Student: The target is a bacterial ParE-like toxin domain-containing protein.

Its sequence: MKIRQINFLPKFHKNWDALPKEAQIKARKTIEFFRADPFHPSLRLHPLRGNLRKYWSISVDRKCRIILRIEGDIANFYSIGSHAIYEKM

The starting minibinder: GEYRIPGRPVNSDNIKKIKEVEVYESDTGKYKLAVVEALYEDEDGEEIDVQIWVNYKKDPDTGDVTINYIDSDYSKVEETEEDRQYFIELLR

A model of the two together, with the target as the first chain:
Amino acid sequence: MKIRQINFLPKFHKNWDALPKEAQIKARKTIEFFRADPFHPSLRLHPLRGNLRKYWSISVDRKCRIILRIEGDIANFYSIGSHAIYEKM
Amino acid sequence: GEYRIPGRPVNSDNIKKIKEVEVYESDTGKYKLAVVEALYEDEDGEEIDVQIWVNYKKDPDTGDVTINYIDSDYSKVEETEEDRQYFIELLR
């Protein structure tokens, strides 16, 4: 799997703006790791099931994660935040 | 007092059947992710479908597997040596 491009979708931007600064800093680091290797163990990349089928999750920290789709070599980042973002997808 | 059996969210002994294994890797070749669909017997004796995620490396020359983590969508996976050996052999 090779990711050539990451798109940050409108909901992701809204979620991002609501994050504390510390969480934004951690999320930038997470995105850097994802660009270098999506399967880096710290990311805990895994697919989702049920109504979130076709989505993947990566971890920013214990309380914050990013929800994305991978289509070919493009990753679309849909949302970032607490576990509650799964319920709002 | 009452005897309590320790809770184990996912235990390799309780995996009844491997239904599917899909393996992903990036172009770097450093890490692989196995997404394992399995039939699992929970602590109540009920058979449930679980998805297990195994991040690992595989030596291209020897085929040796090193597990970075084992996780699942059922419960937290406690990584015992037996569980690690189970997945090392599965993914070899």

Tutor: All the structures and binding outcomes here are computer predictions, not measurements.

Student: What happens with N55→V? In the binder's third strand, N55 hydrogen-bonds to the backbone of target F39 and rests against target P41.

Tutor: This variant scores far below the start, which remains our working design. No reliable binding pose emerges. Valine's side chain cannot form hydrogen bonds, so the link to the target's backbone is probably an important loss.

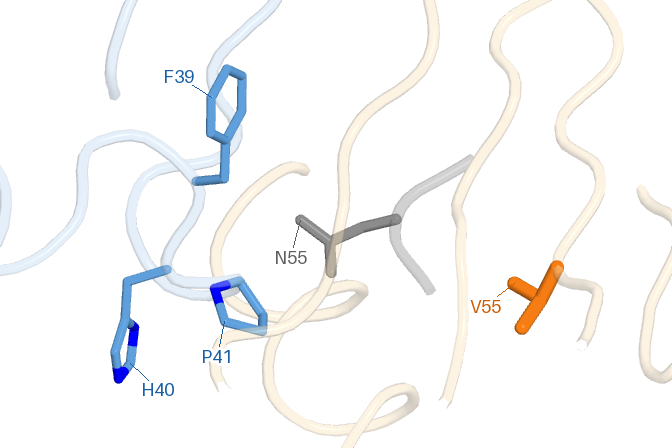
N55→V laid onto the earlier pose near target F39, H40 and P41, with the old side chain gray, the new one orange and target residues blue. In every panel, a dashed line is a polar contact in that particular model; the discussion ignores those that don't recur across predictions.

Student: What about V35→M in the second strand, where the valine touches target P47?

Tutor: It is predicted to destabilize the complex, so valine stays. Methionine keeps that contact and also reaches target W56, while binder T28 and W53 gain contacts too. These gains don't explain the drop, though a long, flexible side chain may suit the strand less well than compact valine.

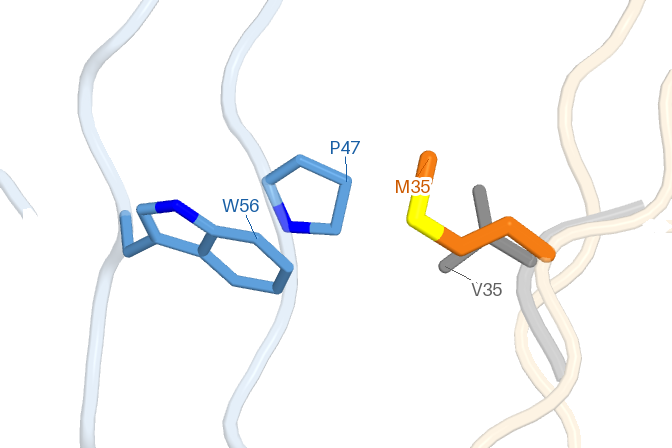
V35→M beside target P47 and W56.

Student: Suppose Y24→M comes with W53→N. Binder Y24 lies against target F39 and W56, and binder W53 against target H46.

Tutor: The pair scores about level with the working design and isn't kept. Both new residues retain those partners. Binder Q51 adds a hydrogen bond to the backbone of target P47, and binder D71 meets target R44. Methionine may be a fair hydrophobic substitute for tyrosine, although the two mutations could also offset each other.

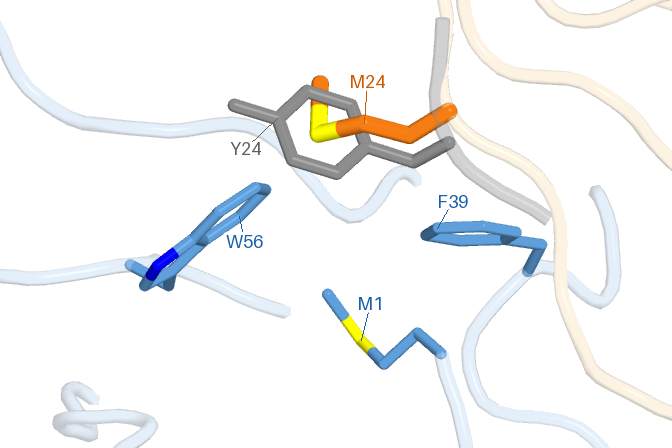
Y24→M with target M1, F39 and W56.

Student: And Y31→Q with N55→F? Binder Y31, in a loop, covers target F39, H40 and P41, the same stretch that binder N55 bonds to.

Tutor: Together they are predicted to destabilize the complex severely. The binder shifts, glutamine only grazes target D37 and F39, and phenylalanine touches F39 without the hydrogen bond. Binder S26 and T28 also lose their bonds to target D37. A new ring at 55 apparently cannot replace what is removed, but either mutation could be responsible.

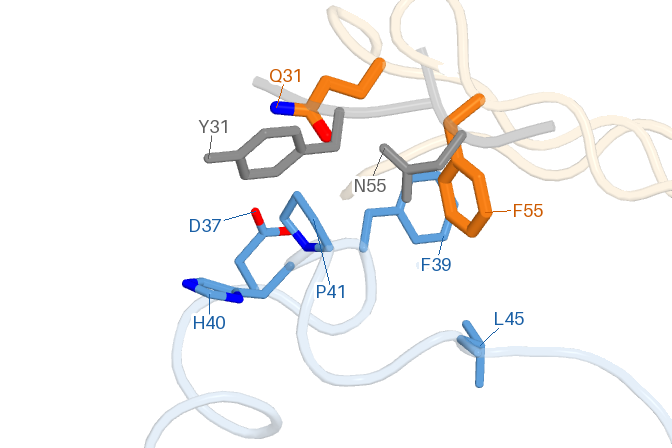
Y31→Q and N55→F near target D37, F39, H40 and P41.

Student: How do Y24→D and E25→M fare? The tyrosine contacts target F39 and W56, and binder E25 makes a backbone-to-backbone hydrogen bond with target M1.

Tutor: They score far below the working design, and the binder cannot be placed with confidence. I suspect the aspartate, which would put a short, charged side chain against two aromatic rings, but this variant doesn't isolate it.

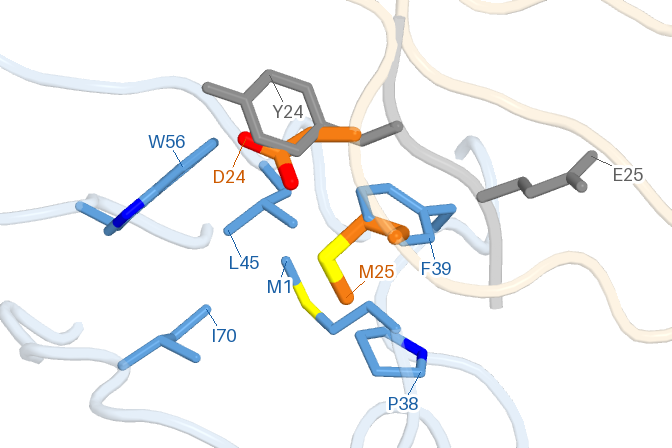
Y24→D and E25→M laid onto the earlier pose, near target M1, F39, L45 and W56.

Student: In the same binder loop, S26 hydrogen-bonds to target D37 and touches target F39. What does S26→M do?

Tutor: The prediction is a large destabilization. Methionine still touches F39, but the pose moves, and both binder positions 26 and 28 lose their hydrogen bonds to D37. A small hydroxyl side chain seems to help seat this loop against the target's carboxylate.

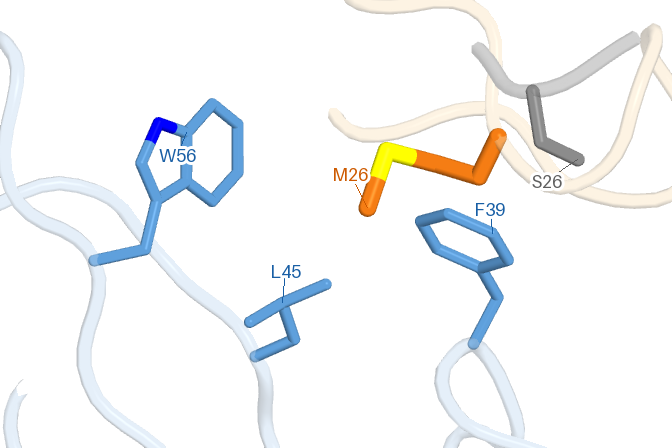
S26→M with the old binder laid onto the new pose, near target F39, L45 and W56.

Student: What about Y69→W in the fourth strand? The tyrosine sits against target P41 and R44.

Tutor: This variant scores above the start and becomes the working design. Tryptophan keeps both contacts and adds a hydrogen bond to the backbone of P41. Nearby, binder D71 forms a salt bridge with R44. Binder L33 and W53 also reach target W56 and P47, respectively, though binder S26 slips off target F39. The indole probably helps by offering a broad surface and a well-placed NH donor together.

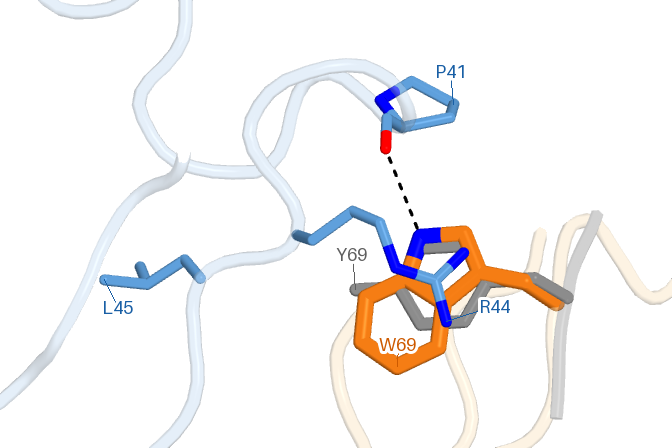
Y69→W beside target P41, R44 and L45.

Student: The binder's G1 has no steady contact with the target. Does G1→M matter?

Tutor: Predicted binding is essentially unchanged, so glycine stays. The methionine touches target N51 and hydrogen-bonds to it through its own backbone. Contacts made by a mobile chain end may be worth little.

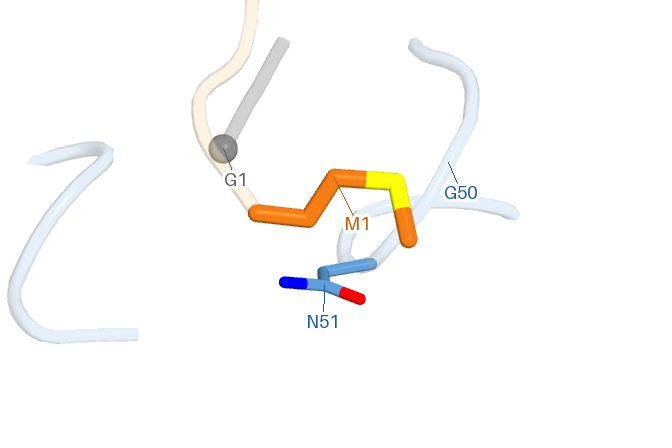
G1→M with the old binder laid onto the new pose, near target G50 and N51.

Student: Take S26→K with W69→D. The serine bonds to target D37, and the tryptophan engages target P41 and R44.

Tutor: That scores far below the working design. Lysine trades D37 for a bond to the backbone of target A36 and a contact with target F39, while binder D27 loses its backbone bond to target M1. Aspartate forms a salt bridge with R44 but gives up P41. The new polar links apparently cannot make up for disturbing two patches, though I can't divide the blame.

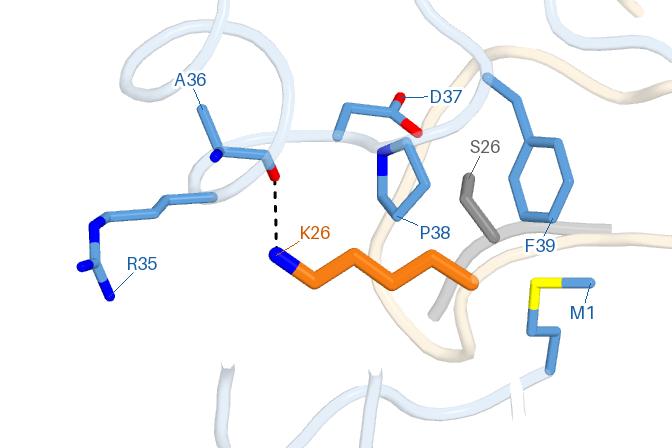
S26→K near target M1, A36, D37 and F39.

Student: And Y24→N with L33→I? Both original residues lie against target F39 and W56.

Tutor: The combination is predicted to destabilize the complex. Both replacements still touch F39, and isoleucine picks up target L45, but neither reaches W56. Uncovering that tryptophan is a plausible cause, to which either mutation could contribute.

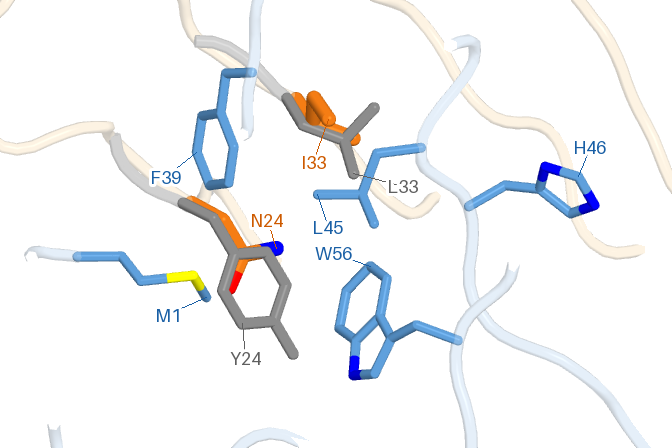
L33→I and Y24→N with target F39, L45 and W56.

Student: Binder W53 leans on target H46 and P47. What comes of W53→Y?

Tutor: It scores about the same, and tryptophan is retained. Tyrosine holds both contacts and adds a hydrogen bond to the backbone of P47. With asparagine also tolerated in an earlier pair, this position looks fairly permissive.

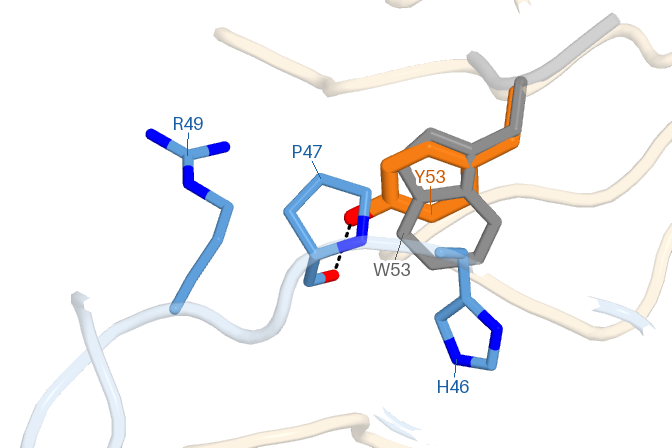
W53→Y beside target H46, P47 and R49.

Student: What about D27→Y with D73→Y? Binder D27 has a backbone bond to target M1 and a salt bridge with target K2, and binder D73 has a salt bridge with target R49.

Tutor: Predicted stability hardly moves, so both aspartates stay. The salt bridges vanish, but the tyrosines lie against K2 and R49. Binder Y27 keeps the backbone bond, and Y73 hydrogen-bonds to the target's backbone at P47 and R49. These contacts may compensate for the lost charge pairs.

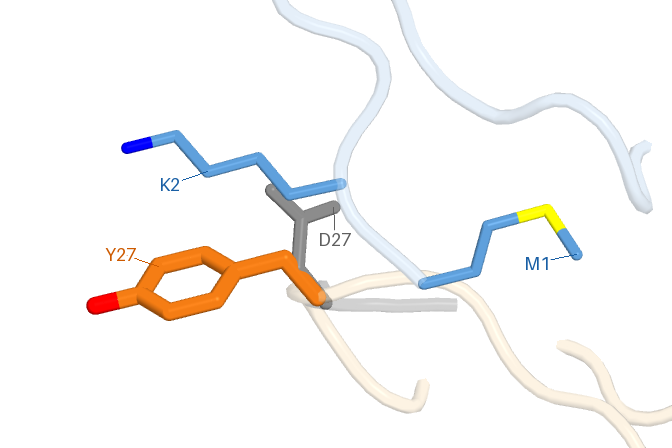
D27→Y with target M1 and K2.

Student: Suppose E25→D accompanies V35→M. The glutamate's backbone bonds to target M1, and the valine touches target P47.

Tutor: This variant scores below the working design. Both contacts survive, so they offer no explanation. Since V35→M is unfavorable alone, it may account for the drop here too.

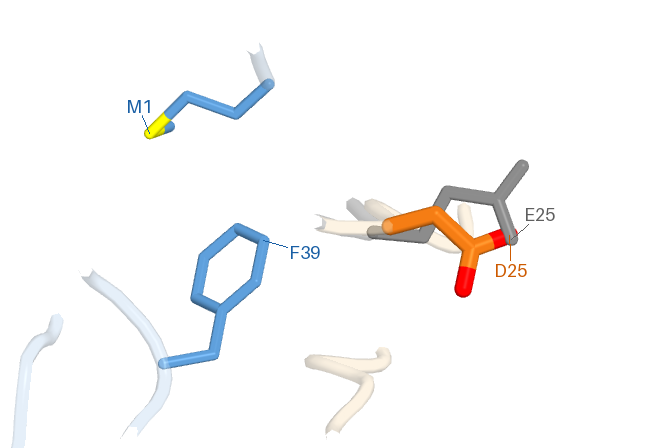
E25→D near target M1 and F39.

Student: How about S12→V in a loop and V50→I in the third strand? Neither original residue has a steady target contact.

Tutor: The pair is predicted to stabilize the complex, and both mutations enter the working design. Neither new residue makes a steady contact either, so the interface doesn't explain it. More hydrophobic side chains might firm up the binder's own fold, but I can't say which one matters.

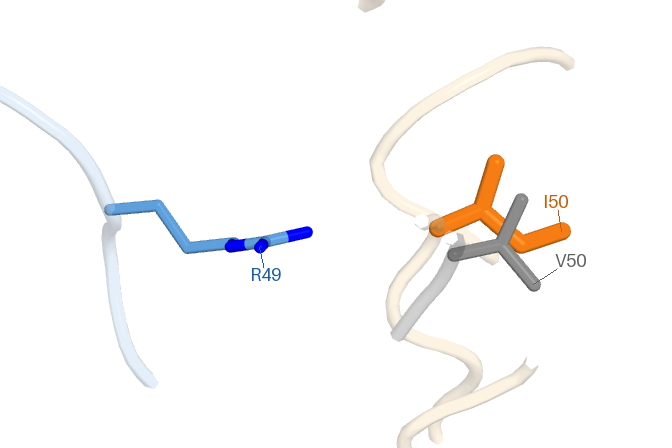
V50→I near target R49.

Student: Binder K57, in the third strand, also lacks a lasting target contact. What does K57→S do?

Tutor: It scores above the working design and is carried forward. Serine doesn't engage the target, but binder T28 now nestles against target D37. Removing a long, charged side chain might let that binder loop settle, though the evidence is indirect.

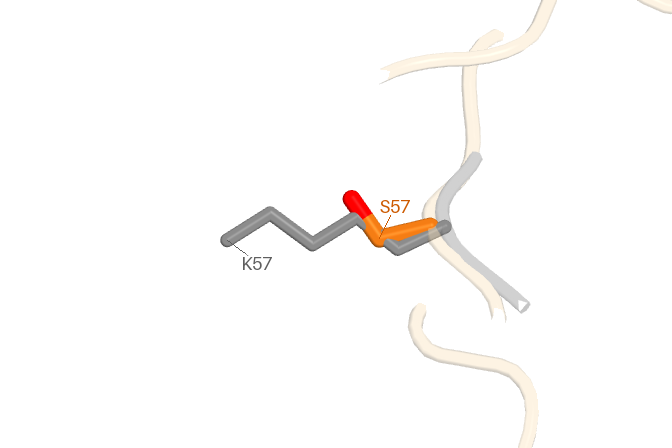
K57→S, with no target residue close enough to be drawn.

Student: And E25→Q alone, at the position whose backbone pairs with target M1?

Tutor: It comes out roughly even, so glutamate stays. The backbone bond persists, as expected for an interaction that doesn't use the side chain. Binder T28 loses its hold on target D37 at no evident cost, which cautions against crediting that contact for the effect of K57→S.

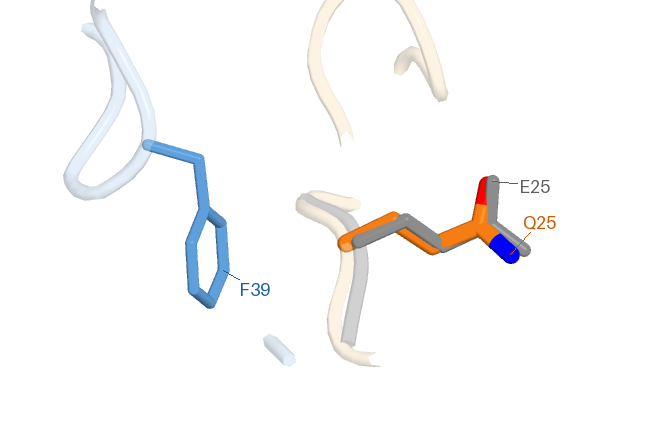
E25→Q near target F39.

Student: What about K30→R with L33→R? Binder K30 only brushes target D37, while binder L33 sits against target F39 and W56.

Tutor: This is predicted to destabilize the complex greatly, leaving no dependable pose. Lysine to arginine is a mild exchange, so the likelier cause is a bulky, charged residue at 33 facing the aromatic patch. The pair alone can't prove that.

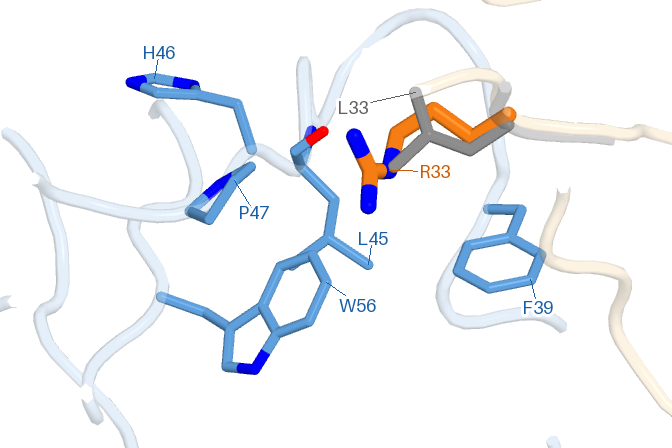
L33→R with target F39, L45, P47 and W56.

Student: Consider E25→R with I50→K. Binder E25 has its backbone bond to target M1, and in the working design I50 just skims target R49.

Tutor: The variant scores below the working design. Arginine preserves the backbone bond, lysine finds no steady partner, and binder T28 fits less closely against target D37. Added positive charge may be unwelcome near the target's basic residues, or lysine may support the strand less well than isoleucine.

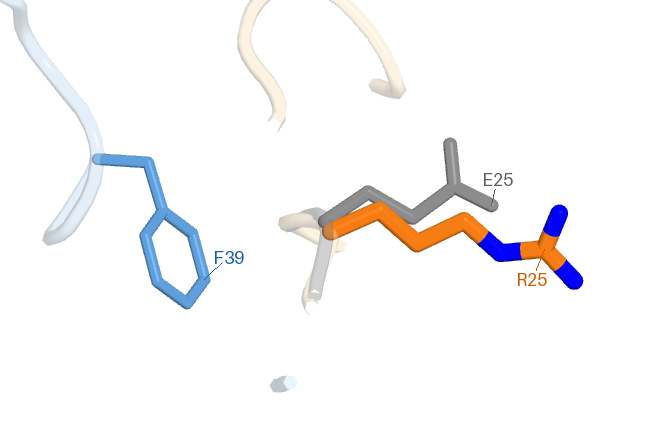
E25→R near target F39.

Student: What happens with T80→S, at a binder loop position with no stable target contact?

Tutor: There is no appreciable change in predicted binding, and threonine stays. Serine doesn't engage the target either, which fits a conservative exchange outside the interface.

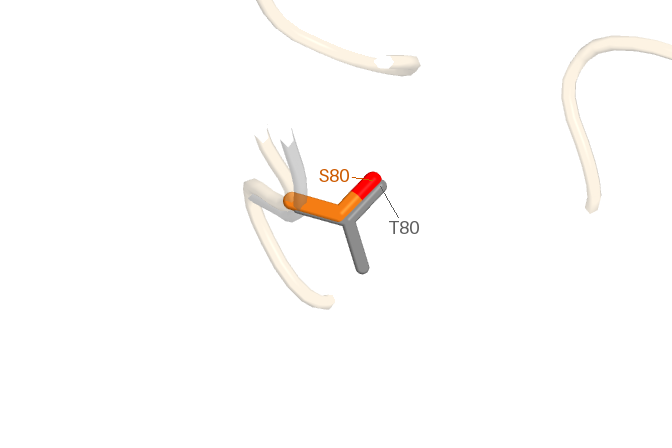
T80→S, with no target residue near enough to be drawn.

Student: Which design is best overall?

Tutor: The one carrying S12→V, V50→I, K57→S and Y69→W. It scores far above the start, and its interface is predicted with confidence.

Its sequence: GEYRIPGRPVNVDNIKKIKEVEVYESDTGKYKLAVVEALYEDEDGEEIDIQIWVNYSKDPDTGDVTINWIDSDYSKVEETEEDRQYFIELLR

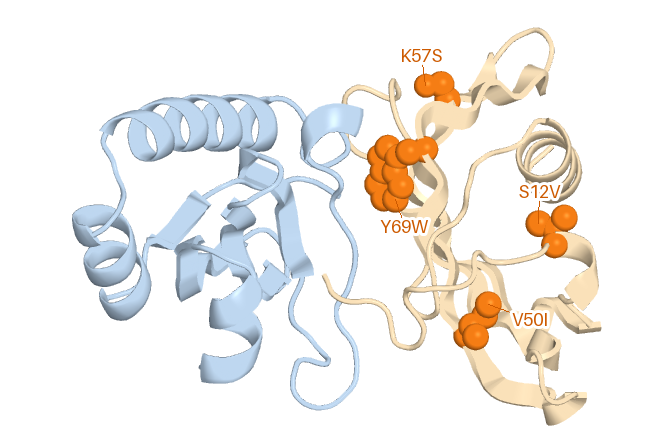
The whole final complex, with the target pale blue, the binder pale orange and side chains that differ from the start as orange spheres.

Student: So what does this target want from a binder?

Tutor: The predictions favor hydrophobic cover for target F39 and W56, supplied by binder Y24 and L33, with binder Y31 lying across the target's F39 to P41 stretch. Around that patch they favor well-placed hydrogen bonds: a small serine at binder position 26 for target D37, asparagine at 55 for the backbone of target F39, and tryptophan at 69 for the backbone of target P41. Valine is preferred to methionine at binder position 35, against target P47.

Binder D71 and D73 pair with target R44 and R49, though position 73 appears to accept tyrosine, as do binder positions 27 and 53. Residues with little or no target contact count too, with binder V12 and I50 favored as a pair and S57 on its own.

The predictions argue against hydrophobic replacements for binder S26 or N55 and, on the evidence of paired mutations, against charged or small polar residues at 24 or a charge at 33. Extra contacts alone are a poor guide, since several variants gain them without any improvement in predicted binding.